How can a binder cover an oily patch on a helix while accommodating the charges around it? That is the problem at this site on 4a-hydroxytetrahydrobiopterin dehydratase from Dothideomycetes, where phenylalanine, leucine and methionine lie among lysines, arginines and a glutamate, with a strand alongside.

The target sequence: MQPKIATGEDENKVKSELEELVSSGWQLDKNEVQVAKTYHLASYRNVKFLSLEIMSRSQLKNHHPVLTTTVSSVTVHWTTHNPPGLTEKDTLMAKYCDNVAEIIGTVDPEESKKCGSAQSQI

The starting binder, a nanobody (VHH) of 125 residues: QVQLQESGGGTVQPGGSLKLSCSAAPELTNDDTIMGWFRQAPGQEREFVAGIVLDDGSTYYADSVKGRFTISRDNAMNAVYLQMNSVKAEDTAVYYCAALIKVPGGGQPTWSFYWGQGTQVTVSS

Predicted structure:
């Protein structure tokens, strides 16, 4: 809607990138100045591989998400604290997550629940 | 803290083979541990090559290496390997071992990530 973009950013570029991310399923929390997305995976091993790729890139870019996993999903949040707000670091990392998730393969939330329930005892 | 040590790098001719090893200290448990290989060529960003789940041996490969590289683990689960076959000039890079470990906390479980120091692979005729 109206993202809080950090001081010193190209606001038009970051806003355009955020609009693309929202159209791909990212949710903007305007009051918390972050974007978040939940990926649903067919298996826990795919949850693990997605997490590996996200965390490796996070370390390389020195830009760290909040990453939460279940047996069948990965939820990732991106924001910048200094200066506070959304930056191109956030949008670039979010796009990286989408690219990796596409390569690994995601499922619809209902497919994830069925597979997760069948494997929940693992 | 986990420390990763790569070995086995060197020079290999195009079409040749090379095997990289990565050992961990202290020894890793199989539970929720994923190990992998990444590589970085000069002037490029570090990229994913291959990953393995230590618990069940499940593997995952970058498209650029599928069919040529094989990631594996030893039965003691304290080392992983990258078998590189049919190597190409574009495989020239520093290869880094990586580990992602889910650490149970008093609250939310967290993921800890570790890099090795890297080993150089050079493909030259």
């Amino acid at each position: 809607m109206q993202p809080k973009i950090a001081t010193g950013e190209d606001e038009n570029k970051v806003k355009s990138e955020l609009e693309e991310l929202v159209s791909s399923g990212w949710q903007l929390d305007k009051n918390e100045v972050q974007v978040a997305k939940t990926y649903h995976l067919a298996s826990y091993r795919n949850v693990k591989f997605l997490s590996l790729e996200i965390m490796s890139r996070s370390q390389l870019k020195n830009h760290h998400p909040v990453l939460t996993t279940t047996v069948s999903s990965v939820t990732v949040h991106w924001t910048t604290h200094n200066p506070p707000g959304l930056t191109e670091k956030d949008t670039l990392m979010a796009k990286y997550c989408d690219n990796v998730a596409e390569i690994i393969g995601t499922v619809d939330p209902e497919e994830s629940k069925k597979c997760g329930s069948a494997q929940s005892q693992i | 803290q986990v420390q990763l040590q790569e070995s086995g790098g060197g020079t290999v001719q195009p079409g040749g083979s090379l095997k990289l090893s990565c050992s961990a200290a202290p020894e890793l448990t199989n539970d929720d541990t994923i190990m992998g290989w990444f590589r970085q060529a000069p002037g490029q960003e570090r990229e994913f090559v291959a990953g393995i789940v230590l618990d069940d041996g499940s593997t995952y490969y970058a498209d650029s290496v599928k069919g040529r590289f094989t990631i594996s683990r030893d039965n003691a689960m304290n080392a992983v390997y990258l078998q590189m076959n049919s190597v190409k000039a574009e495989d020239t890079a520093v290869y880094y071992c990586a580990a992602l470990i889910k650490v149970p906390g008093g609250g939310q479980p967290t993921w800890s990530f570790y890099w090795g120091q890297g080993t150089q692979v050079t493909v030259s005729s």

Nothing here is measured: structures and outcomes alike are computed predictions. Residues are numbered sequentially along each chain, not by an antibody scheme. Each variant is made from, and compared with, the best design so far, called the baseline.

What happens with I34V+M35A+K102F, which alters the binder's CDR1 and CDR3 loops together? Predicted affinity rises, and this variant becomes the baseline. V34 keeps the isoleucine's contacts with target K48 and F49 and adds L52. A35 grazes that same leucine, where methionine had no steady contact, and binder V53 now meets target R45. F102 gives up the lysine's hydrogen bond to target Y44 without finding a steady partner. Smaller CDR1 side chains may let the helix settle closer, but no single edit can take the credit.

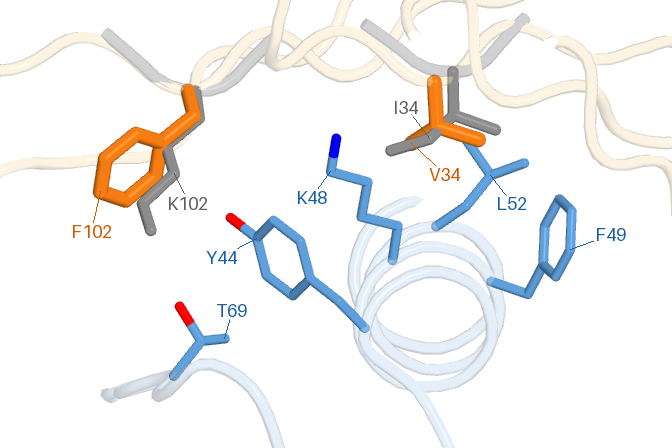
I34V and K102F near target Y44, K48, F49, L52 and T69, with old side chains gray, new ones orange and target residues blue. In every panel, a dashed line is a polar contact in that particular model; some don't hold up in repeat predictions, and the text doesn't count them.

What does G51F, which gives a CDR2 glycine an aromatic ring, do? Predicted affinity falls sharply. The glycine only brushes target F49, and the variant has no reliable modelled position on the target. A light contact can look like an invitation to fill a gap, but here there may be no room for a large side chain.

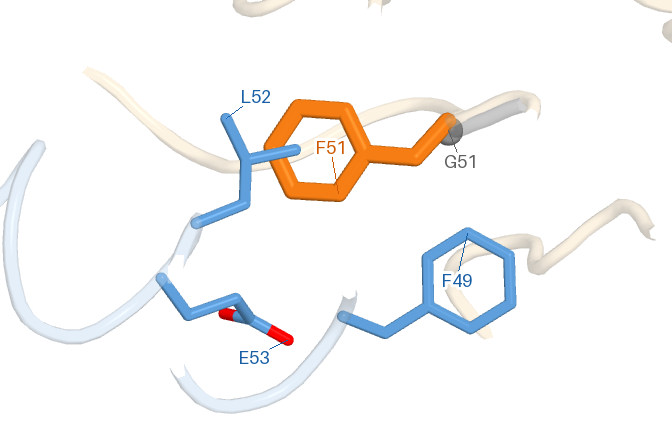
G51F laid onto the baseline's pose, beside target F49, L52 and E53.

How does V53I, one extra carbon in CDR2, fare? It brings a rise in predicted affinity and is carried forward. Isoleucine lies against target R45, K48 and F49, just as valine did, so the contacts alone do not explain the gain. It plausibly fits more snugly against the phenylalanine ring and the hydrocarbon stems of the two basic residues, which are oily despite their charged tips.

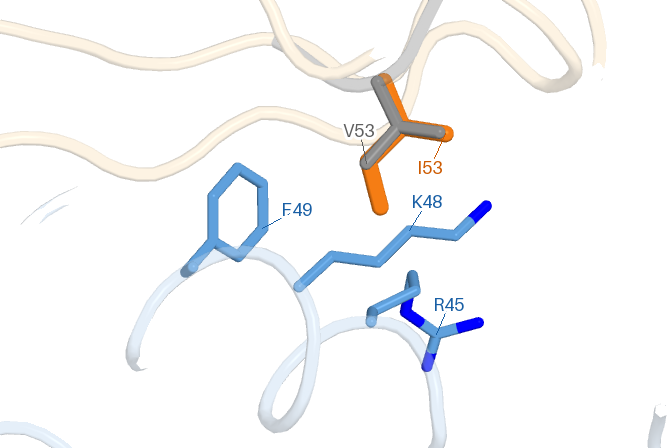
V53I with target R45, K48 and F49.

What follows from F113W, which enlarges an aromatic ring in CDR3? The result is a large fall in predicted affinity. Binder F113 rests across target L52, M55, S56 and Q59, spanning successive turns of the helix, whereas the tryptophan variant yields no dependable complex. Both residues are aromatic, so the likely difficulty is the size and shape of the double ring.

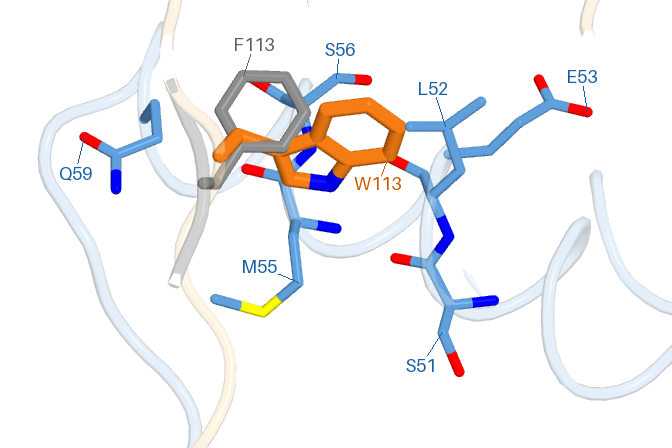
F113W superimposed on the baseline's pose, with target L52, M55, S56 and Q59.

And if a CDR2 serine becomes proline, in S58P? Predicted affinity falls steeply. The serine sits against target R45, and with proline the binder cannot be placed with confidence. Proline restricts the backbone and removes both an amide hydrogen and the serine's hydroxyl, any of which could unsettle the loop.

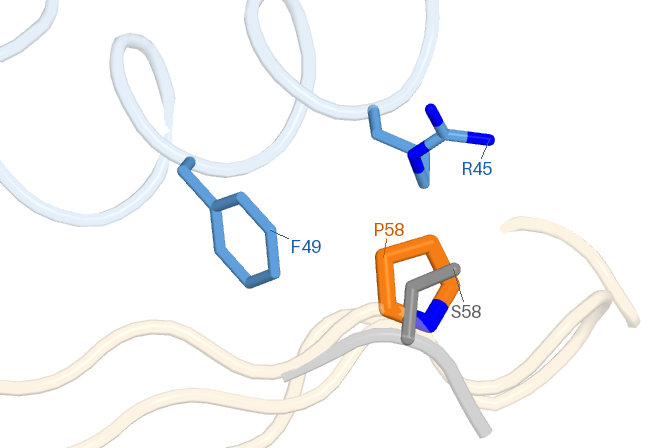
S58P overlaid on the baseline's pose, near target R45 and F49.

What about G51L, a flexible aliphatic side chain in CDR2? Here too predicted affinity falls a long way. The glycine's slight touch on target F49 gives way to an uncertain placement of the whole binder. Since leucine and phenylalanine fare alike, the position probably needs glycine's small size or its backbone freedom.

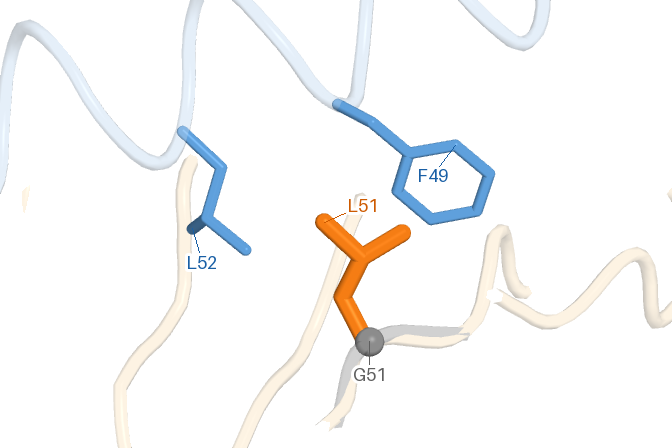
G51L laid onto the baseline's pose, next to target F49 and L52.

How does the design respond to Y60W, an exchange of aromatics in CDR2? Predicted affinity falls, and the tyrosine stays. Tryptophan preserves the contacts with target F49 and I104 and also reaches E53. The added contact is no guarantee of a better fit: the larger ring may crowd its neighbours, or screen the glutamate from water without compensating it.

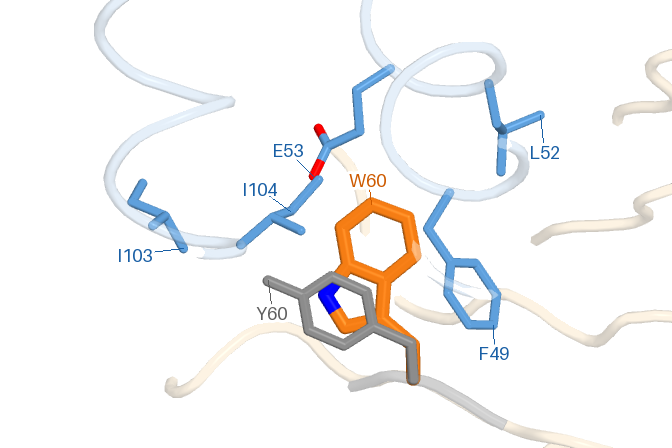
Y60W among target F49, E53, I103 and I104.

What does F113V, trading the CDR3 ring for a short branched side chain, bring? It brings a heavy fall in predicted affinity. Valine still touches target M55 and S56, and there is a backbone hydrogen bond to Q59, but the packing against target L52 and Q59 is gone. Taken with the tryptophan variant, this suggests that phenylalanine is close to the size this stretch of helix accommodates.

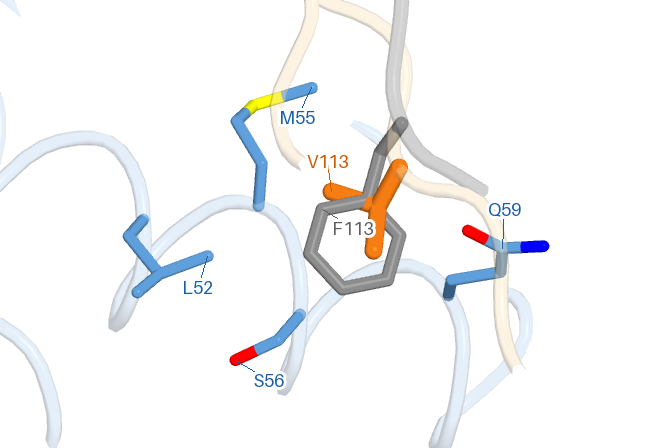
F113V with target L52, M55, S56 and Q59.

Where does I53Y, which puts a phenol ring into CDR2, lead? Predicted affinity falls far below the baseline. Isoleucine nestles among target R45, K48 and F49, while the tyrosine variant has no trustworthy pose. A space that accepts one carbon more than valine apparently cannot take a long, rigid ring with a polar tip.

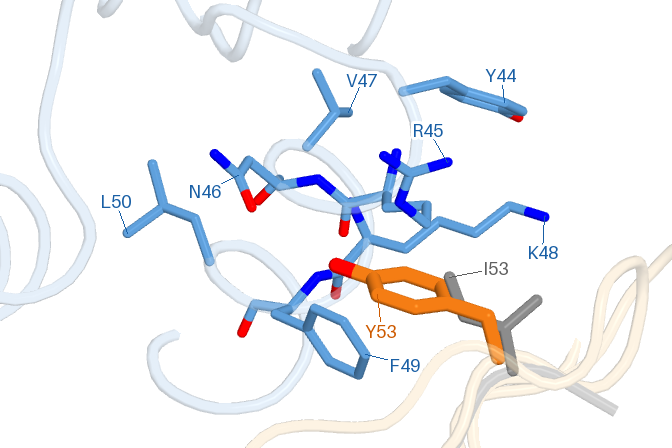
I53Y superimposed on the baseline's pose, near target Y44, R45, K48 and F49.

What if D32F replaces a CDR1 acid with a hydrophobic ring? A steep fall in predicted affinity follows. Binder D32 forms a salt bridge with target K48, and it both leans on target Y44 and hydrogen-bonds to it. The variant gives no reliable complex to inspect, but a phenylalanine side chain can supply neither polar interaction, which is a likely reason.

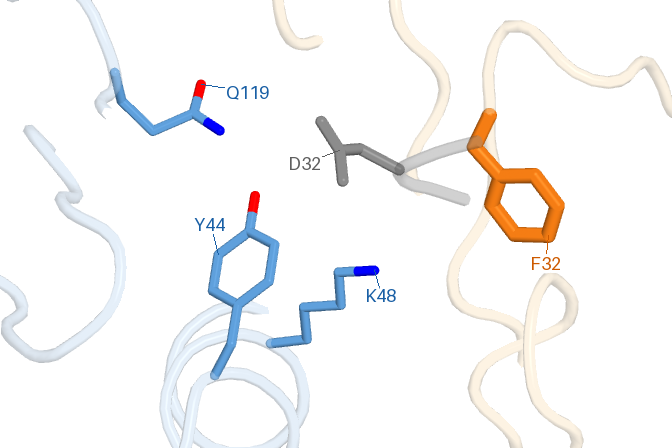
D32F overlaid on the baseline's pose, with target Y44, K48 and Q119.

What comes of reversing that charge with D32R? Predicted affinity again falls sharply, and the binder's position becomes uncertain. Arginine can form hydrogen bonds, but it would bring a positive charge toward target K48, where aspartate offers a negative one. Both replacements point to a need for a short acid beside target Y44 and K48.

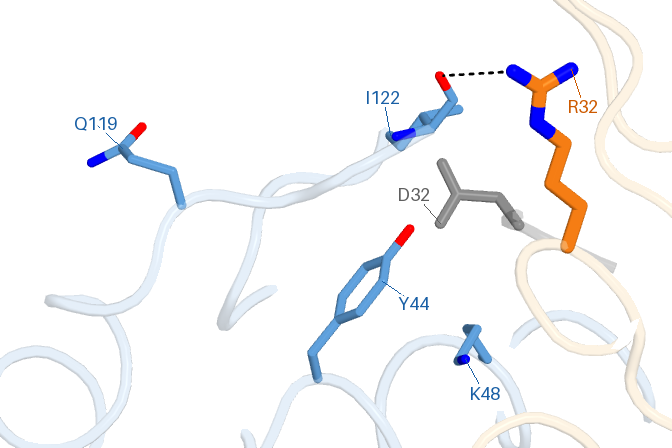
D32R with target Y44, K48, Q119 and I122.

How does W111L, a smaller hydrophobic residue in CDR3, turn out? Predicted affinity rises, and the edit joins the baseline. Tryptophan lay against target T69 on the strand and hydrogen-bonded to it; leucine instead meets target M55 on the helix, a good match of oily side chains. Elsewhere, binder F102 now contacts target K48 and T69, and binder Q108 contacts target T68. Removing the bulky ring seems to let the loop reseat itself, so the benefit may be shared among several residues.

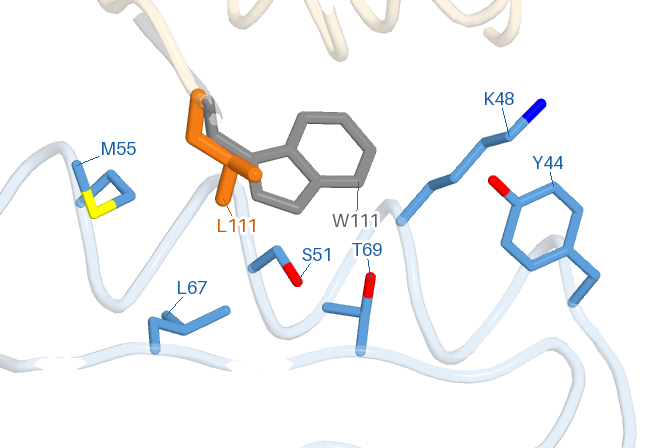
W111L near target K48, S51, M55, L67 and T69.

What is the effect of Y60D+L100P+F113V, spanning CDR2 and CDR3? Predicted affinity falls greatly. In the baseline, binder Y60 covers target F49 and I104, binder L100 covers target S51, L52 and M55, and binder F113 continues along the helix. No dependable pose remains after the edits. F113V was already costly alone on an earlier baseline, and proline might distort CDR3, but this variant cannot apportion the loss.

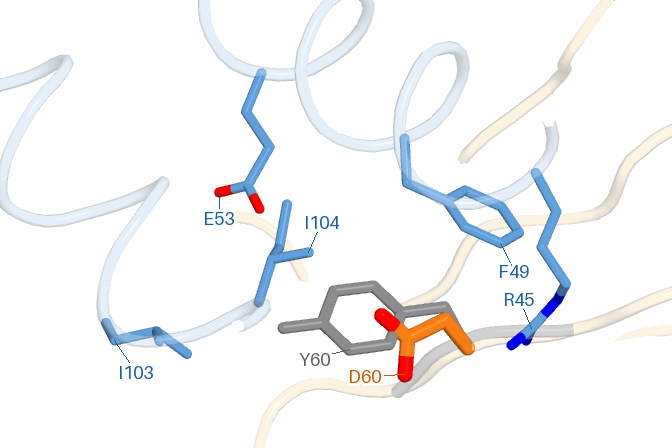
Y60D from the combined variant, laid onto the baseline's pose near target F49, E53 and I104.

What does V34W, a large aromatic in CDR1, change? It causes a large fall in predicted affinity. Valine fits against target K48, F49 and L52, and with tryptophan the complex is no longer confidently modelled. The ring probably takes up space that the helix itself needs to occupy.

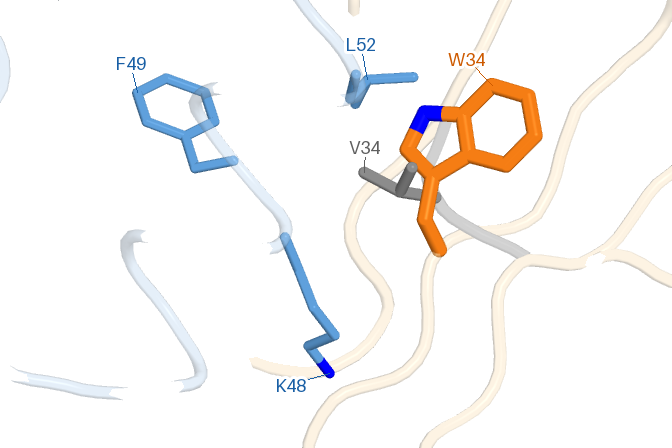
V34W beside target K48, F49 and L52.

How about D32L+G51P+L100N, with an edit in each CDR? Predicted affinity falls steeply, and no reliable placement emerges. Leucine lacks the charge that pairs with target K48, proline constrains the backbone near target F49, and asparagine puts a polar amide where leucine met target S51, L52 and M55. Each is a plausible cause, and their effects cannot be separated.

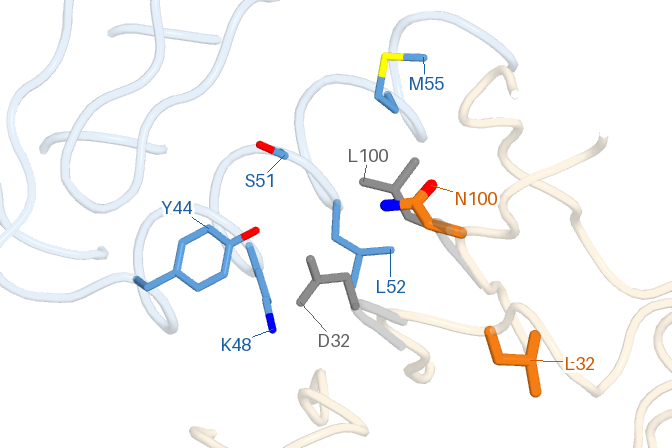
L100N and D32L superimposed on the baseline's pose, with target Y44, K48, S51, L52 and M55.

What happens when G36S adds a small polar side chain in CDR1? Predicted affinity falls by a wide margin. Serine grazes target L52 just as glycine did, and the differences appear elsewhere. Binder D32 loses its hydrogen bond and packing with target Y44, and binder F38 loses target L52, although binder E45 gains a salt bridge to target R57. Even this small addition may shift how the nanobody sits on the helix.

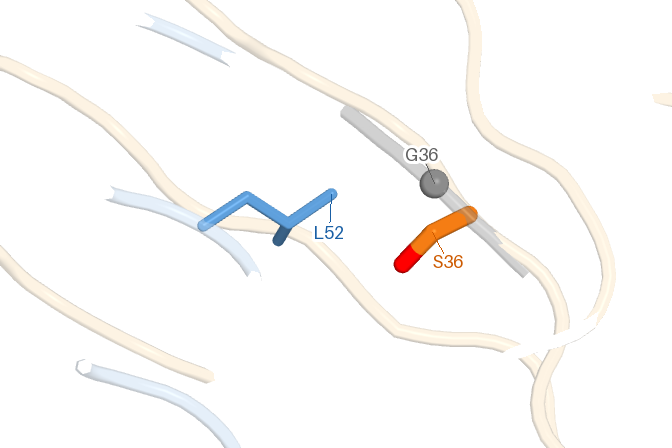
G36S next to target L52.

What does Y60D do on its own in CDR2? Predicted affinity stays about level, and the baseline keeps its tyrosine. Aspartate still touches target F49, but loses I104 and sits near the like charge of target E53. These contacts do not explain why the edit is tolerated. The ring appears dispensable, which suggests that Y60W suffered from excess bulk and that the fall with Y60D+L100P+F113V owed more to its CDR3 edits.

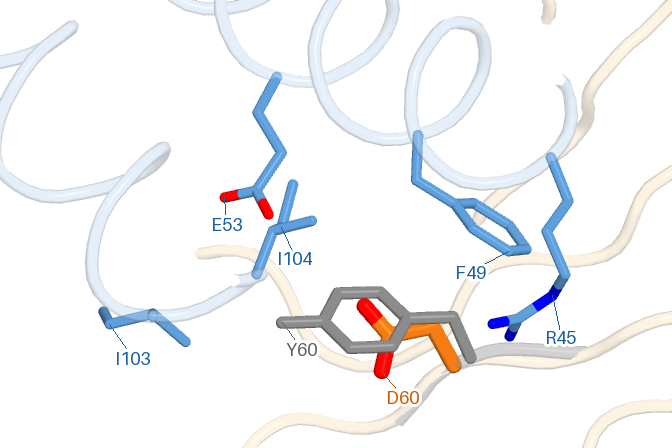
Y60D with target R45, F49, E53, I103 and I104.

The best design overall carries I34V+M35A+V53I+K102F+W111L. Its predicted affinity is far above that of the starting nanobody, and its interface is modelled with confidence.

Its sequence: QVQLQESGGGTVQPGGSLKLSCSAAPELTNDDTVAGWFRQAPGQEREFVAGIILDDGSTYYADSVKGRFTISRDNAMNAVYLQMNSVKAEDTAVYYCAALIFVPGGGQPTLSFYWGQGTQVTVSS

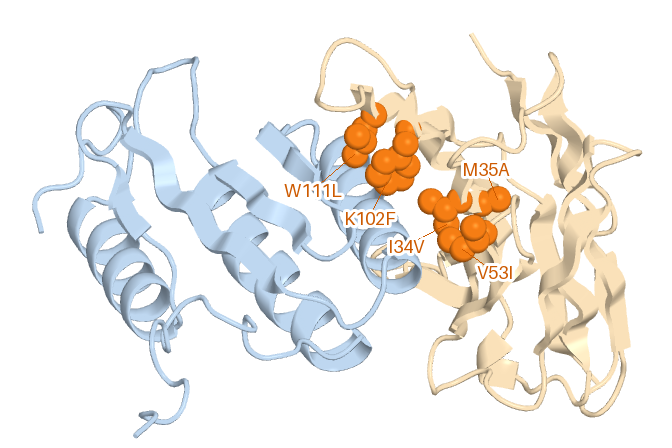
The whole final complex, with the target pale blue, the binder pale orange and the side chains that differ from the start as orange spheres.

For this target, the predictions favor closely fitted hydrophobic side chains along the helix, with complementary charges at either end. Around target K48 and F49, that means compact branched residues, binder V34 and I53. Target M55 is met by binder L100, L111 and F113, and at binder position 113 phenylalanine is strongly preferred to both valine and tryptophan. At one end, binder D32 supplies a short acid for target Y44 and K48; at the other, binder E45 pairs with target K61. Binder F102 and Q108 reach the strand, while framework residues F38, R46, F48 and W115 line the helix, though the individual worth of these and of E45 is untested.

The predictions also favor keeping the binder's glycines at 36 and 51 and its serine rather than proline at 58. They argue against large rings at binder positions 34 and 53, against tryptophan at 60 and 111, and against removing or reversing the charge at 32. Binder position 60 tolerates a smaller, charged residue, but across most of this site the preference is for side chains sized to the available space, with little room for added bulk.